The surface this binder covers on 7,8-dihydroneopterin aldolase combines a short helix bearing a tryptophan and several acidic residues, a set of strands with mostly polar side chains, and a loop running on from a proline and a glycine.

Target sequence: MDIVYIRDLRIDTIIGIYDWEREVRQTVSIDLEMATDIRQAAATDDIQYALNYKAVSKRLISYVENRNALLVETLAEELAALIREEFQVPWLRLRLSKPGAVRGSRDVGLIIERGTKPAQASSE

Starting minibinder, 91 residues: EEWTVTLNKKGELLVQNVKRPERYIYLRADLKEKRIFIYVHGHYGMVREKLVLESMKKLVKVFVKDEKQRKKINKKVEEAVKIILELIAKQ

Modelled complex:
């Protein structure tokens, strides 16, 4: 099974449990890998058969901008469920990170995988 | 109570309580990557350039209750953020 991906989608949101965090919009970054099958889109050269990563990106942006979650764990779980259900994605891997969260690091965050990864589907 | 506002040439801005130095707002600009980070009492977040000044003013309001002091601090913060954004634009 093929992968369609979005890398480093940056979104401003309120995230965190401290009082000051509820006052300031922070940038979070999302990497998303989605299992799909690109063969029909490729064979037809027709966009209607391609996973609509633009629509996925817009959905992620609107949700994250308005959710104002306390925990990154909560936000990540909600995003994974939302994308799998609304876009019929059988498996995804989501990285949600806060750039520069520890001085000297590029970012700090979490990675989750949800659904059934079709690892054997590609070997017909 | 007294607060200091300092900006260095690396694009690091510190708003800090003189007598209680654990009470601070620290802004760090990564000029190479063109990213801005705000740290409050060791807790952190990246803030987009267009939101930096607004964010700093909100944080100053959280920690500095005296309106007269806030106005003095905010004037210095505005000058410092302008310098930081100019430094980033030159990269």
């Amino acid at each position: 099974m093929d992968i369609v991906y979005i890398r480093d989608l940056r979104i401003d949101t309120i995230i965190g449990i401290y009082d000051w965090e509820r006052e300031v919009r922070q940038t979070v970054s999302i990497d998303l890998e989605m299992a799909t099958d690109i063969r029909q889109a490729a064979a037809t050269d027709d966009i209607q058969y391609a996973l609509n990563y633009k629509a996925v990106s817009k959905r992620l942006i609107s949700y994250v901008e308005n959710r104002n979650a306390l925990l990154v764990e909560t936000l990540a779980e909600e995003l994974a469920a939302l994308i799998r259900e609304e876009f019929q994605v059988p498996w995804l891997r989501l990285r949600l990170s806060k750039p520069g969260a520890v001085r000297g690091s590029r970012d700090v965050g979490l990675i989750i995988e949800r659904g059934t990864k079709p690892a054997q589907a590609s070997s017909e | 109570e007294e607060w200091t506002v300092t900006l260095n040439k690396k694009g690091e801005l510190l708003v800090q309580n003189v007598k209680r130095p654990e009470r601070y707002i620290y802004l760090r600009a990564d000029l190479k990557e063109k990213r801005i980070f705000i740290y409050v009492h060791g807790h952190y977040g990246m803030v987009r350039e267009k939101l930096v000044l607004e964010s700093m003013k909100k944080l100053v309001k959280v920690f500095v209750k005296d309106e007269k002091q806030r106005k003095k601090i905010n004037k210095k913060v505005e000058e410092a953020v302008k310098i930081i954004l100019e430094l980033i634009a030159k990269q």

The effect of every mutation is judged from a computer prediction of the complex, so structures and outcomes alike are calculated rather than measured. All mutations are in the binder, and each variant is compared with the parent sequence, meaning the best design up to that point.

## Variant 1: Reversing a charge

What does R28E do on the binder's third strand?

Result: Predicted binding is essentially unchanged. Binder Arg28 sits near the similarly charged target Arg103, and glutamate turns that encounter into a salt bridge, while binder Tyr44 gains a hydrogen bond to the same arginine. Competition from water may make these bonds worth little. The parent keeps Arg28.

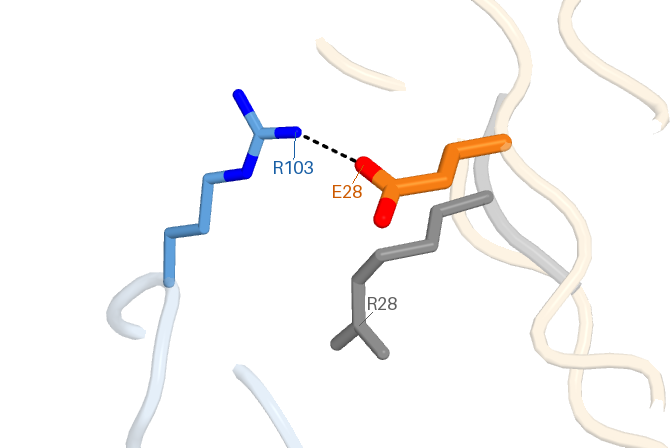
R28E beside target Arg103, with the old side chain in gray, the new one in orange and the target residue in blue. Dashes in these pictures mark polar contacts in a single prediction; the text goes by what most predictions agree on, which may be fewer bonds.

## Variant 2: Glutamine for glycine

Does G45Q, on the fifth strand, make a difference?

Result: Predicted affinity stays about level. Glycine only grazes target Gln26, whereas glutamine rests against both Gln26 and Trp20. Other contacts come and go, with binder His43 leaving target Tyr18, so gains and losses may cancel. The mutation is set aside.

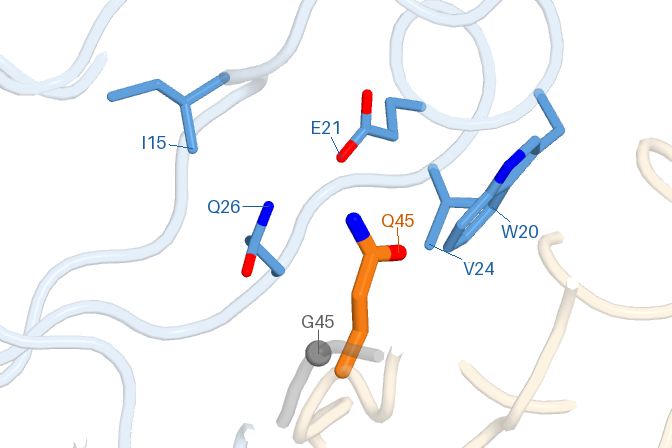
G45Q among target residues including Trp20, Val24 and Gln26.

## Variant 3: Aspartate for methionine

What happens one residue along, with M46D?

Result: This variant is expected to be a far weaker binder. Binder Met46 forms a backbone-to-backbone hydrogen bond with target Thr27 and lies against Thr27 and Pro99. With aspartate, the binder cannot be placed reliably. A short, charged side chain is probably a poor substitute for a long, nonpolar one here.

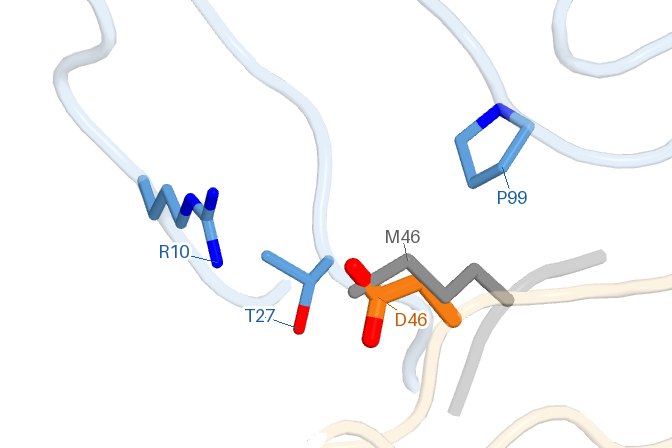
M46D with target Arg10, Thr27 and Pro99.

## Variant 4: Two fifth-strand positions

How do H43L and M46S fare together?

Result: Predicted binding is reduced. In the parent, His43 leans on the rings of target Tyr18 and Trp20, and Met46 covers target Thr27 and Pro99. The variant yields no dependable arrangement of the complex, so its contacts cannot show which mutation is responsible.

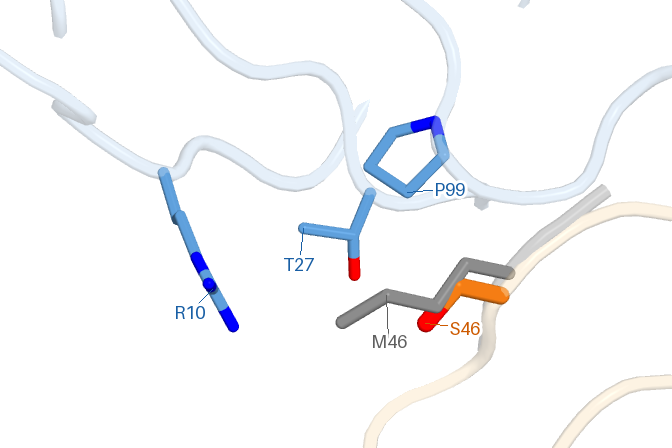
M46S, one mutation of the pair, with target Arg10, Thr27 and Pro99.

## Variant 5: A smaller ring

Does Y26H, on the third strand, matter?

Result: The calculation has no clear preference. Binder Tyr26 only brushes target Arg103, and histidine makes no consistent contact, suggesting a position on the fringe of the interface. The starting design is still the parent.

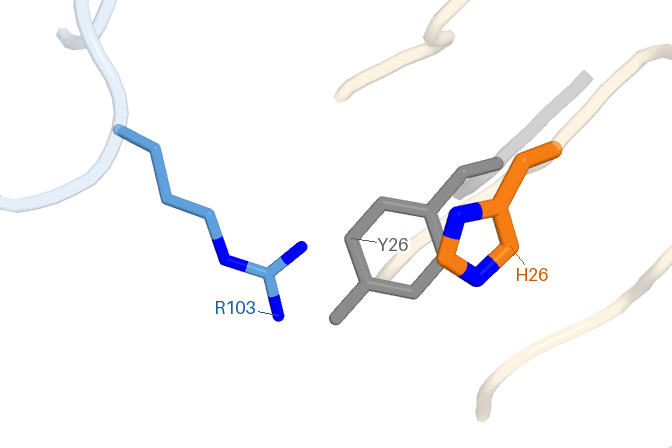
Y26H near target Arg103.

## Variant 6: Phenylalanine for valine

What does V62F do in the binder's first helix?

Result: Predicted affinity rises. Valine scarcely reaches target Glu23, but phenylalanine settles against target Asp19 and Trp20, and the binder's neighboring Phe63 now meets Trp20 too. The larger ring probably helps shield the tryptophan from water. V62F joins the parent sequence.

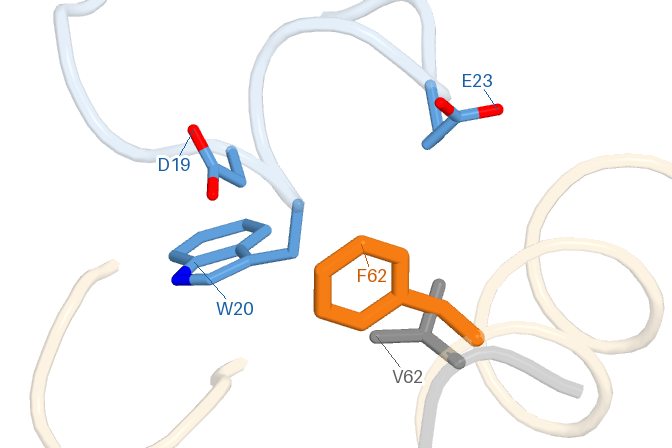
V62F with target Asp19, Trp20 and Glu23.

## Variant 7: Two polar side chains

What comes of pairing G45S with L51R, in the loop after the fifth strand?

Result: The pair is predicted to bind much worse. Binder Ser45 hydrogen-bonds to target Gln26. Binder Arg51 keeps leucine's contacts with target Asp12 and Arg25 and adds a salt bridge to Asp12, but also brings its positive charge close to Arg25. Repulsion, or the cost of stripping water from polar groups, may outweigh the new bonds, though neither mutation is tested alone.

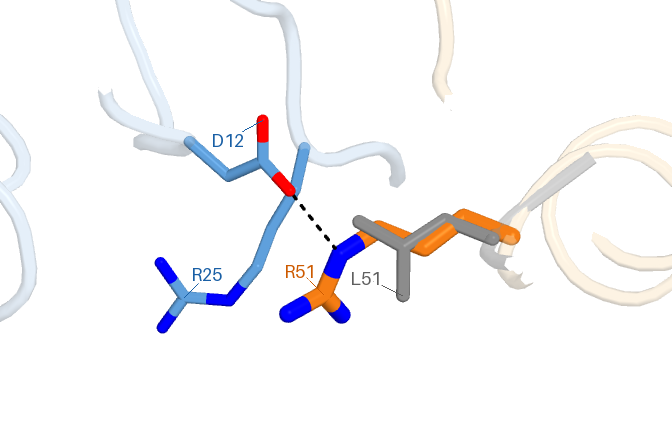
L51R with target Asp12 and Arg25.

## Variant 8: Serine on its own

How does M46S fare without H43L?

Result: Predicted affinity falls. Serine preserves the bond between the binder's backbone and that of target Thr27, but gives up methionine's side-chain contacts with target Arg10, Thr27 and Pro99. Backbone pairing appears to be only part of this position's job.

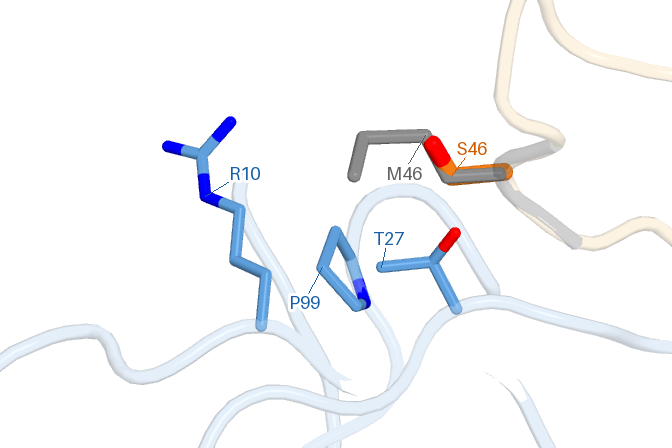
M46S alongside target Arg10, Thr27 and Pro99.

## Variant 9: One larger, one smaller

What if G45I on the fifth strand comes with R48S in the following loop?

Result: Predicted binding is improved. Isoleucine lays a nonpolar side chain against target Trp20 and Gln26, plausibly filling space that glycine leaves empty. Serine trades arginine's salt bridge with target Asp12, and its bond to the backbone of target Arg10, for a hydrogen bond to Asp12. The credit cannot be divided here, and both mutations enter the parent sequence.

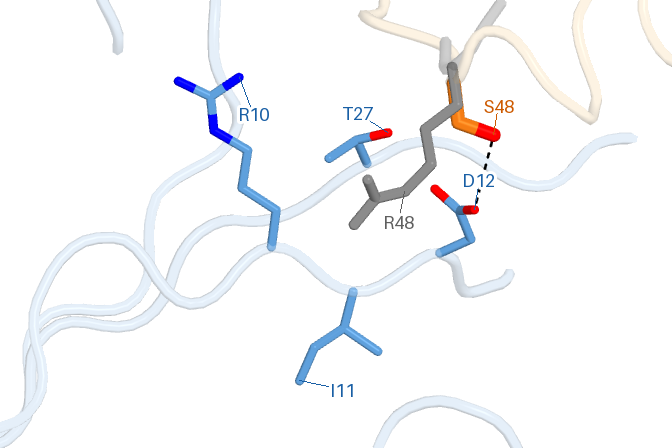
R48S with target Arg10, Ile11, Asp12 and Thr27.

## Variant 10: Lysine for methionine

What does M46K, with a side chain of similar length, do?

Result: The variant is expected to be a weaker binder. Lysine holds the backbone bond to target Thr27 and still meets Pro99, but no longer nestles against target Arg10 or Thr27. Length alone seems insufficient, and a positive tip may be unwelcome near that arginine.

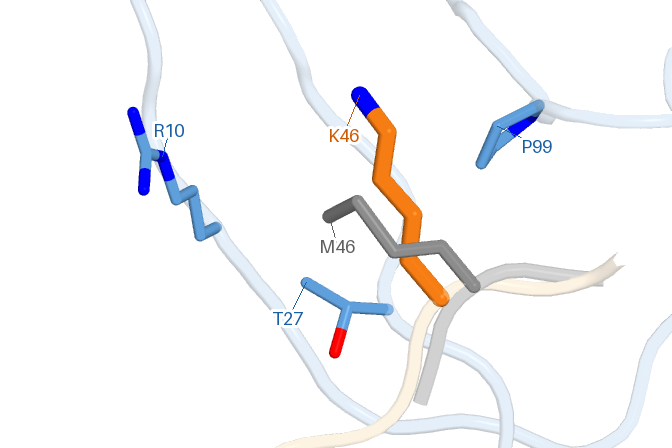
M46K with target Arg10, Thr27 and Pro99.

## Variant 11: Two helix positions

How does the first helix take S55E and L59Y?

Result: Predicted affinity falls sharply. In the parent, Ser55 sits against target Val24, and Leu59 against target Trp20 and Val24. The variant has no trustworthy placement on the target. Both replacements are larger and more polar, so either could disturb this hydrophobic patch.

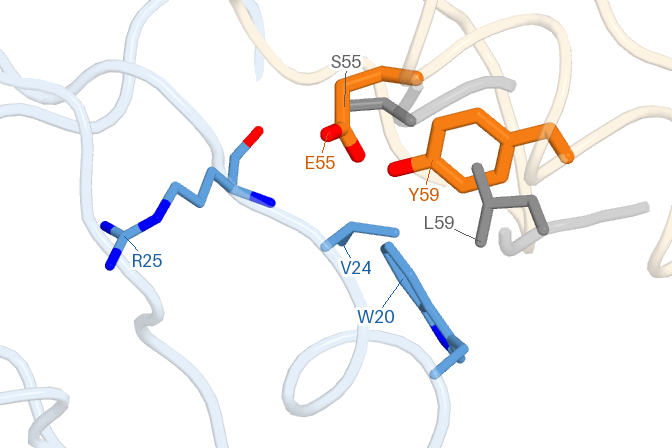
S55E and L59Y with target Trp20, Val24 and Arg25.

## Variant 12: One carbon shorter

Does I45V change anything?

Result: It is predicted to bind worse. Valine touches target Trp20 and Gln26 just as isoleucine does, so the contacts alone do not explain the drop. Isoleucine's extra carbon may fill the space more snugly.

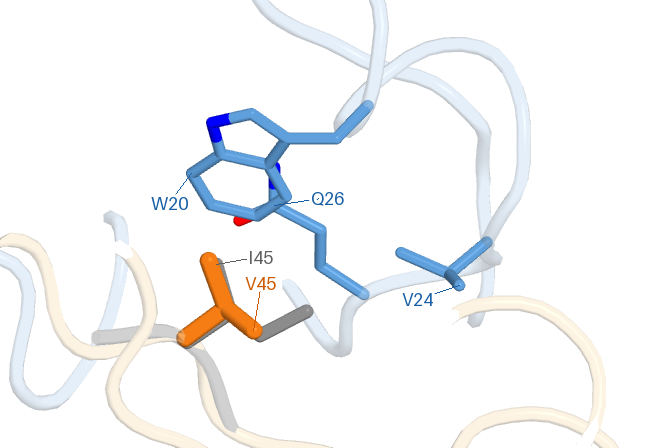
I45V with target Trp20, Val24 and Gln26.

## Variant 13: Where strand meets loop

What is the effect of V47L together with S48Y?

Result: The pair is strongly disfavored by the calculation. Binder Leu47, like valine, only skims target Arg25 and Thr27. Tyrosine drops serine's hydrogen bond to target Asp12, bonding instead to target Arg10 and lying against Arg10 and Thr27, while binder Lys50 forms a salt bridge with Asp12. The added bulk may distort the loop, but the cause is unclear.

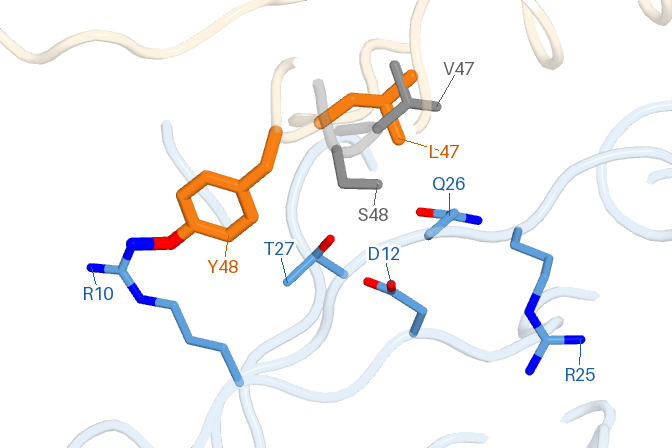
V47L and S48Y with target residues including Arg10, Asp12, Arg25 and Thr27.

## Variant 14: Glutamine for tyrosine

What does Y44Q do on the fifth strand?

Result: This variant is expected to be a stronger binder. Tyrosine spreads along the target loop from Gly100 to Arg103, hydrogen-bonding to the backbone of Val102 and Arg103. Glutamine meets only Gly100 and bonds to its backbone. Despite the smaller footprint, a flexible amide may suit this loop better than a bulky ring. Y44Q is carried forward.

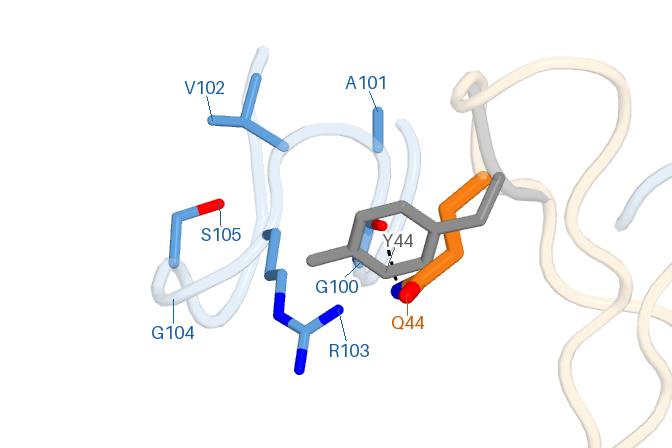
Y44Q beside the target loop from Gly100 to Ser105.

## Variant 15: Methionine for arginine

How does R35M, on the fourth strand, compare?

Result: Predicted binding is about the same. Methionine, which just grazes target Arg10, removes a positive charge near target Arg106. However, binder Glu33 loses its salt bridge to Arg106, perhaps offsetting that relief. The parent keeps Arg35.

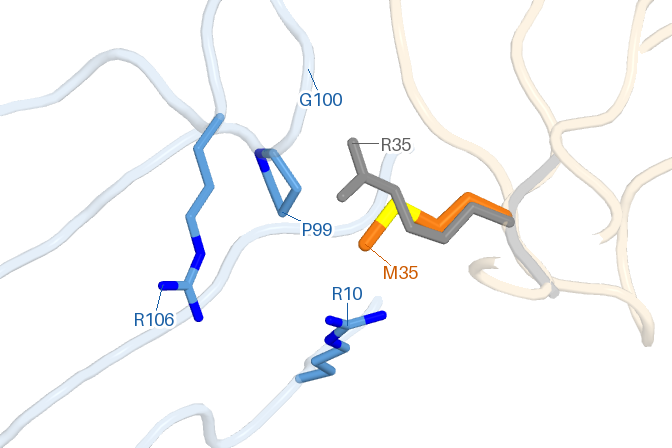
R35M with target Arg10, Pro99, Gly100 and Arg106.

## Variant 16: Loop and helix together

What follows from combining L51A with F62E?

Result: Predicted binding is reduced. Alanine hardly reaches target Asp12 and Arg25, where leucine rests. Glutamate gives up phenylalanine's contacts with target Asp19, Trp20 and Glu23, and puts a negative charge near Glu23. Lost packing and repulsion are both plausible causes, and either mutation could contribute.

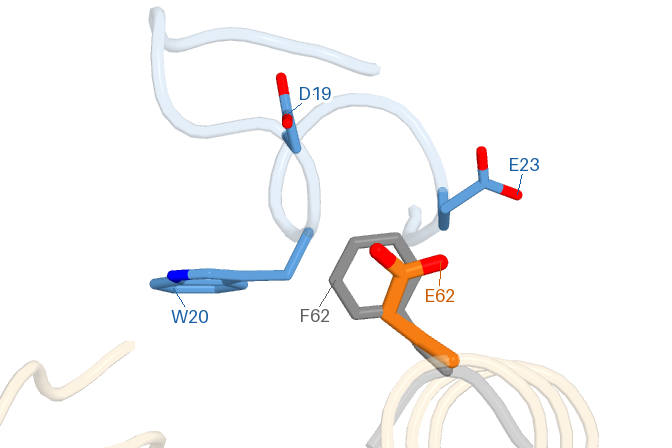
F62E with target Asp19, Trp20 and Glu23.

## Variant 17: Acid to amide

Does E33Q, in a binder loop, shift the prediction?

Result: Predicted affinity holds roughly steady. The salt bridge to target Arg106 disappears, while binder His43 picks up a hydrogen bond to target Tyr18. The bridge may be worth little, or the new bond may compensate. Glu33 stays in the parent.

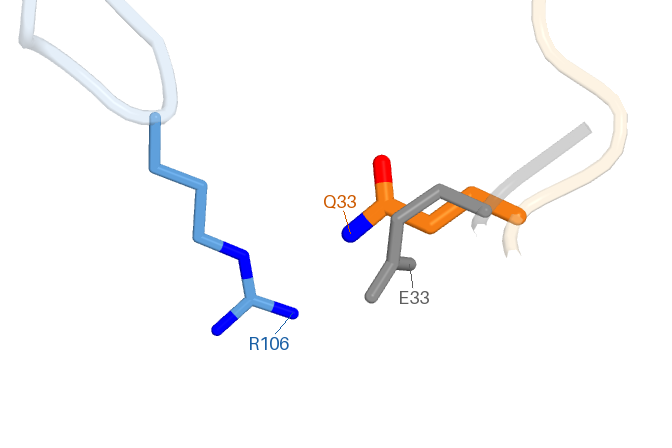
E33Q near target Arg106.

## Variant 18: Fourth and fifth strands

How do V40Y and M46G behave as a pair?

Result: They are predicted to bind far worse. Binder Tyr40 meets target Trp20, as valine does. Glycine retains the backbone bond to target Thr27 but has no side chain to cover Arg10, Thr27 and Pro99. Binder Ser55 and Phe63 also lose touch with target Val24 and Trp20, respectively. Losing methionine probably hurts, as it does elsewhere, and tyrosine may add crowding.

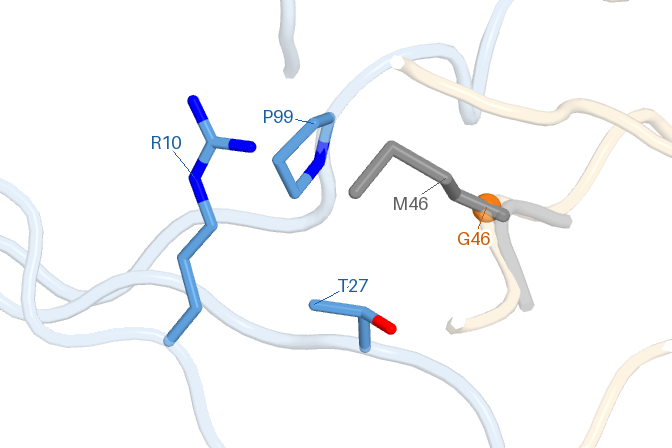
M46G with target Arg10, Thr27 and Pro99.

## Variant 19: An added hydroxyl

What does F37Y do on the fourth strand?

Result: Predicted binding is effectively unchanged. Either ring makes only glancing contact with target Pro99 and Gly100, so the hydroxyl seems to add nothing useful. The parent keeps Phe37.

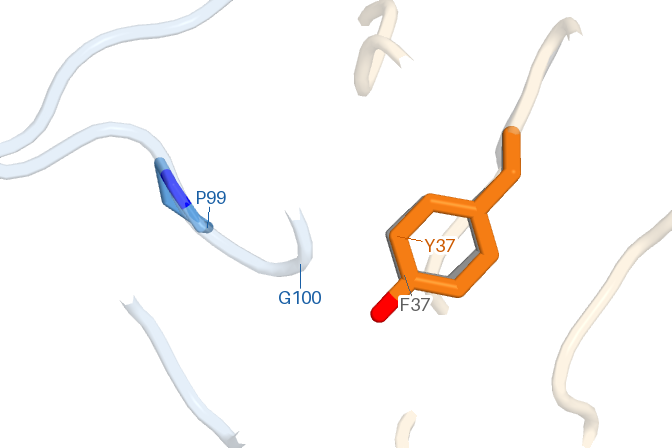
F37Y near target Pro99 and Gly100.

## What the predictions favor

The best design overall is variant 14, which carries Y44Q, G45I, R48S and V62F. It is predicted to bind far better than the starting design, and its interface is modelled with confidence.

Final sequence: EEWTVTLNKKGELLVQNVKRPERYIYLRADLKEKRIFIYVHGHQIMVSEKLVLESMKKLVKFFVKDEKQRKKINKKVEEAVKIILELIAKQ

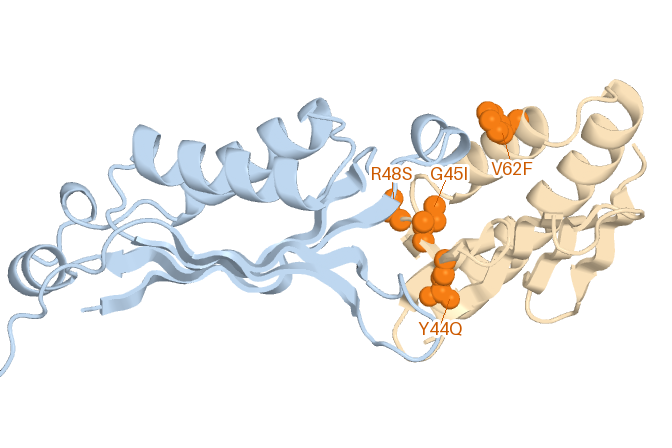
The final complex, with the target in pale blue, the binder in pale orange and the side chains that differ from the start as orange spheres.

The predictions favor a largely hydrophobic cradle around target Trp20 and Val24. That means an aromatic ring at binder position 62 and isoleucine rather than valine at 45, with binder Val40, His43, Ser55, Leu59 and Phe63 completing the surface. The other anchor is binder Met46, which pairs its backbone with target Thr27 and lays a long, uncharged side chain across Arg10, Thr27 and Pro99. Every variant that replaces it is disfavored.

At the edges, the calculation prefers glutamine to tyrosine at binder position 44, facing target Gly100. Near target Asp12, the best design uses a small hydrogen-bonding serine at 48 and leucine at 51, although those positions are only tested in pairs.

The predictions argue against shrinking or charging the anchoring side chains, and against placing larger, more polar residues at binder positions 55 and 59 together. Adjusting charges near target Arg103 and Arg106 leaves predicted affinity about where it is. On this surface, close nonpolar fit appears to count for more than an extra salt bridge.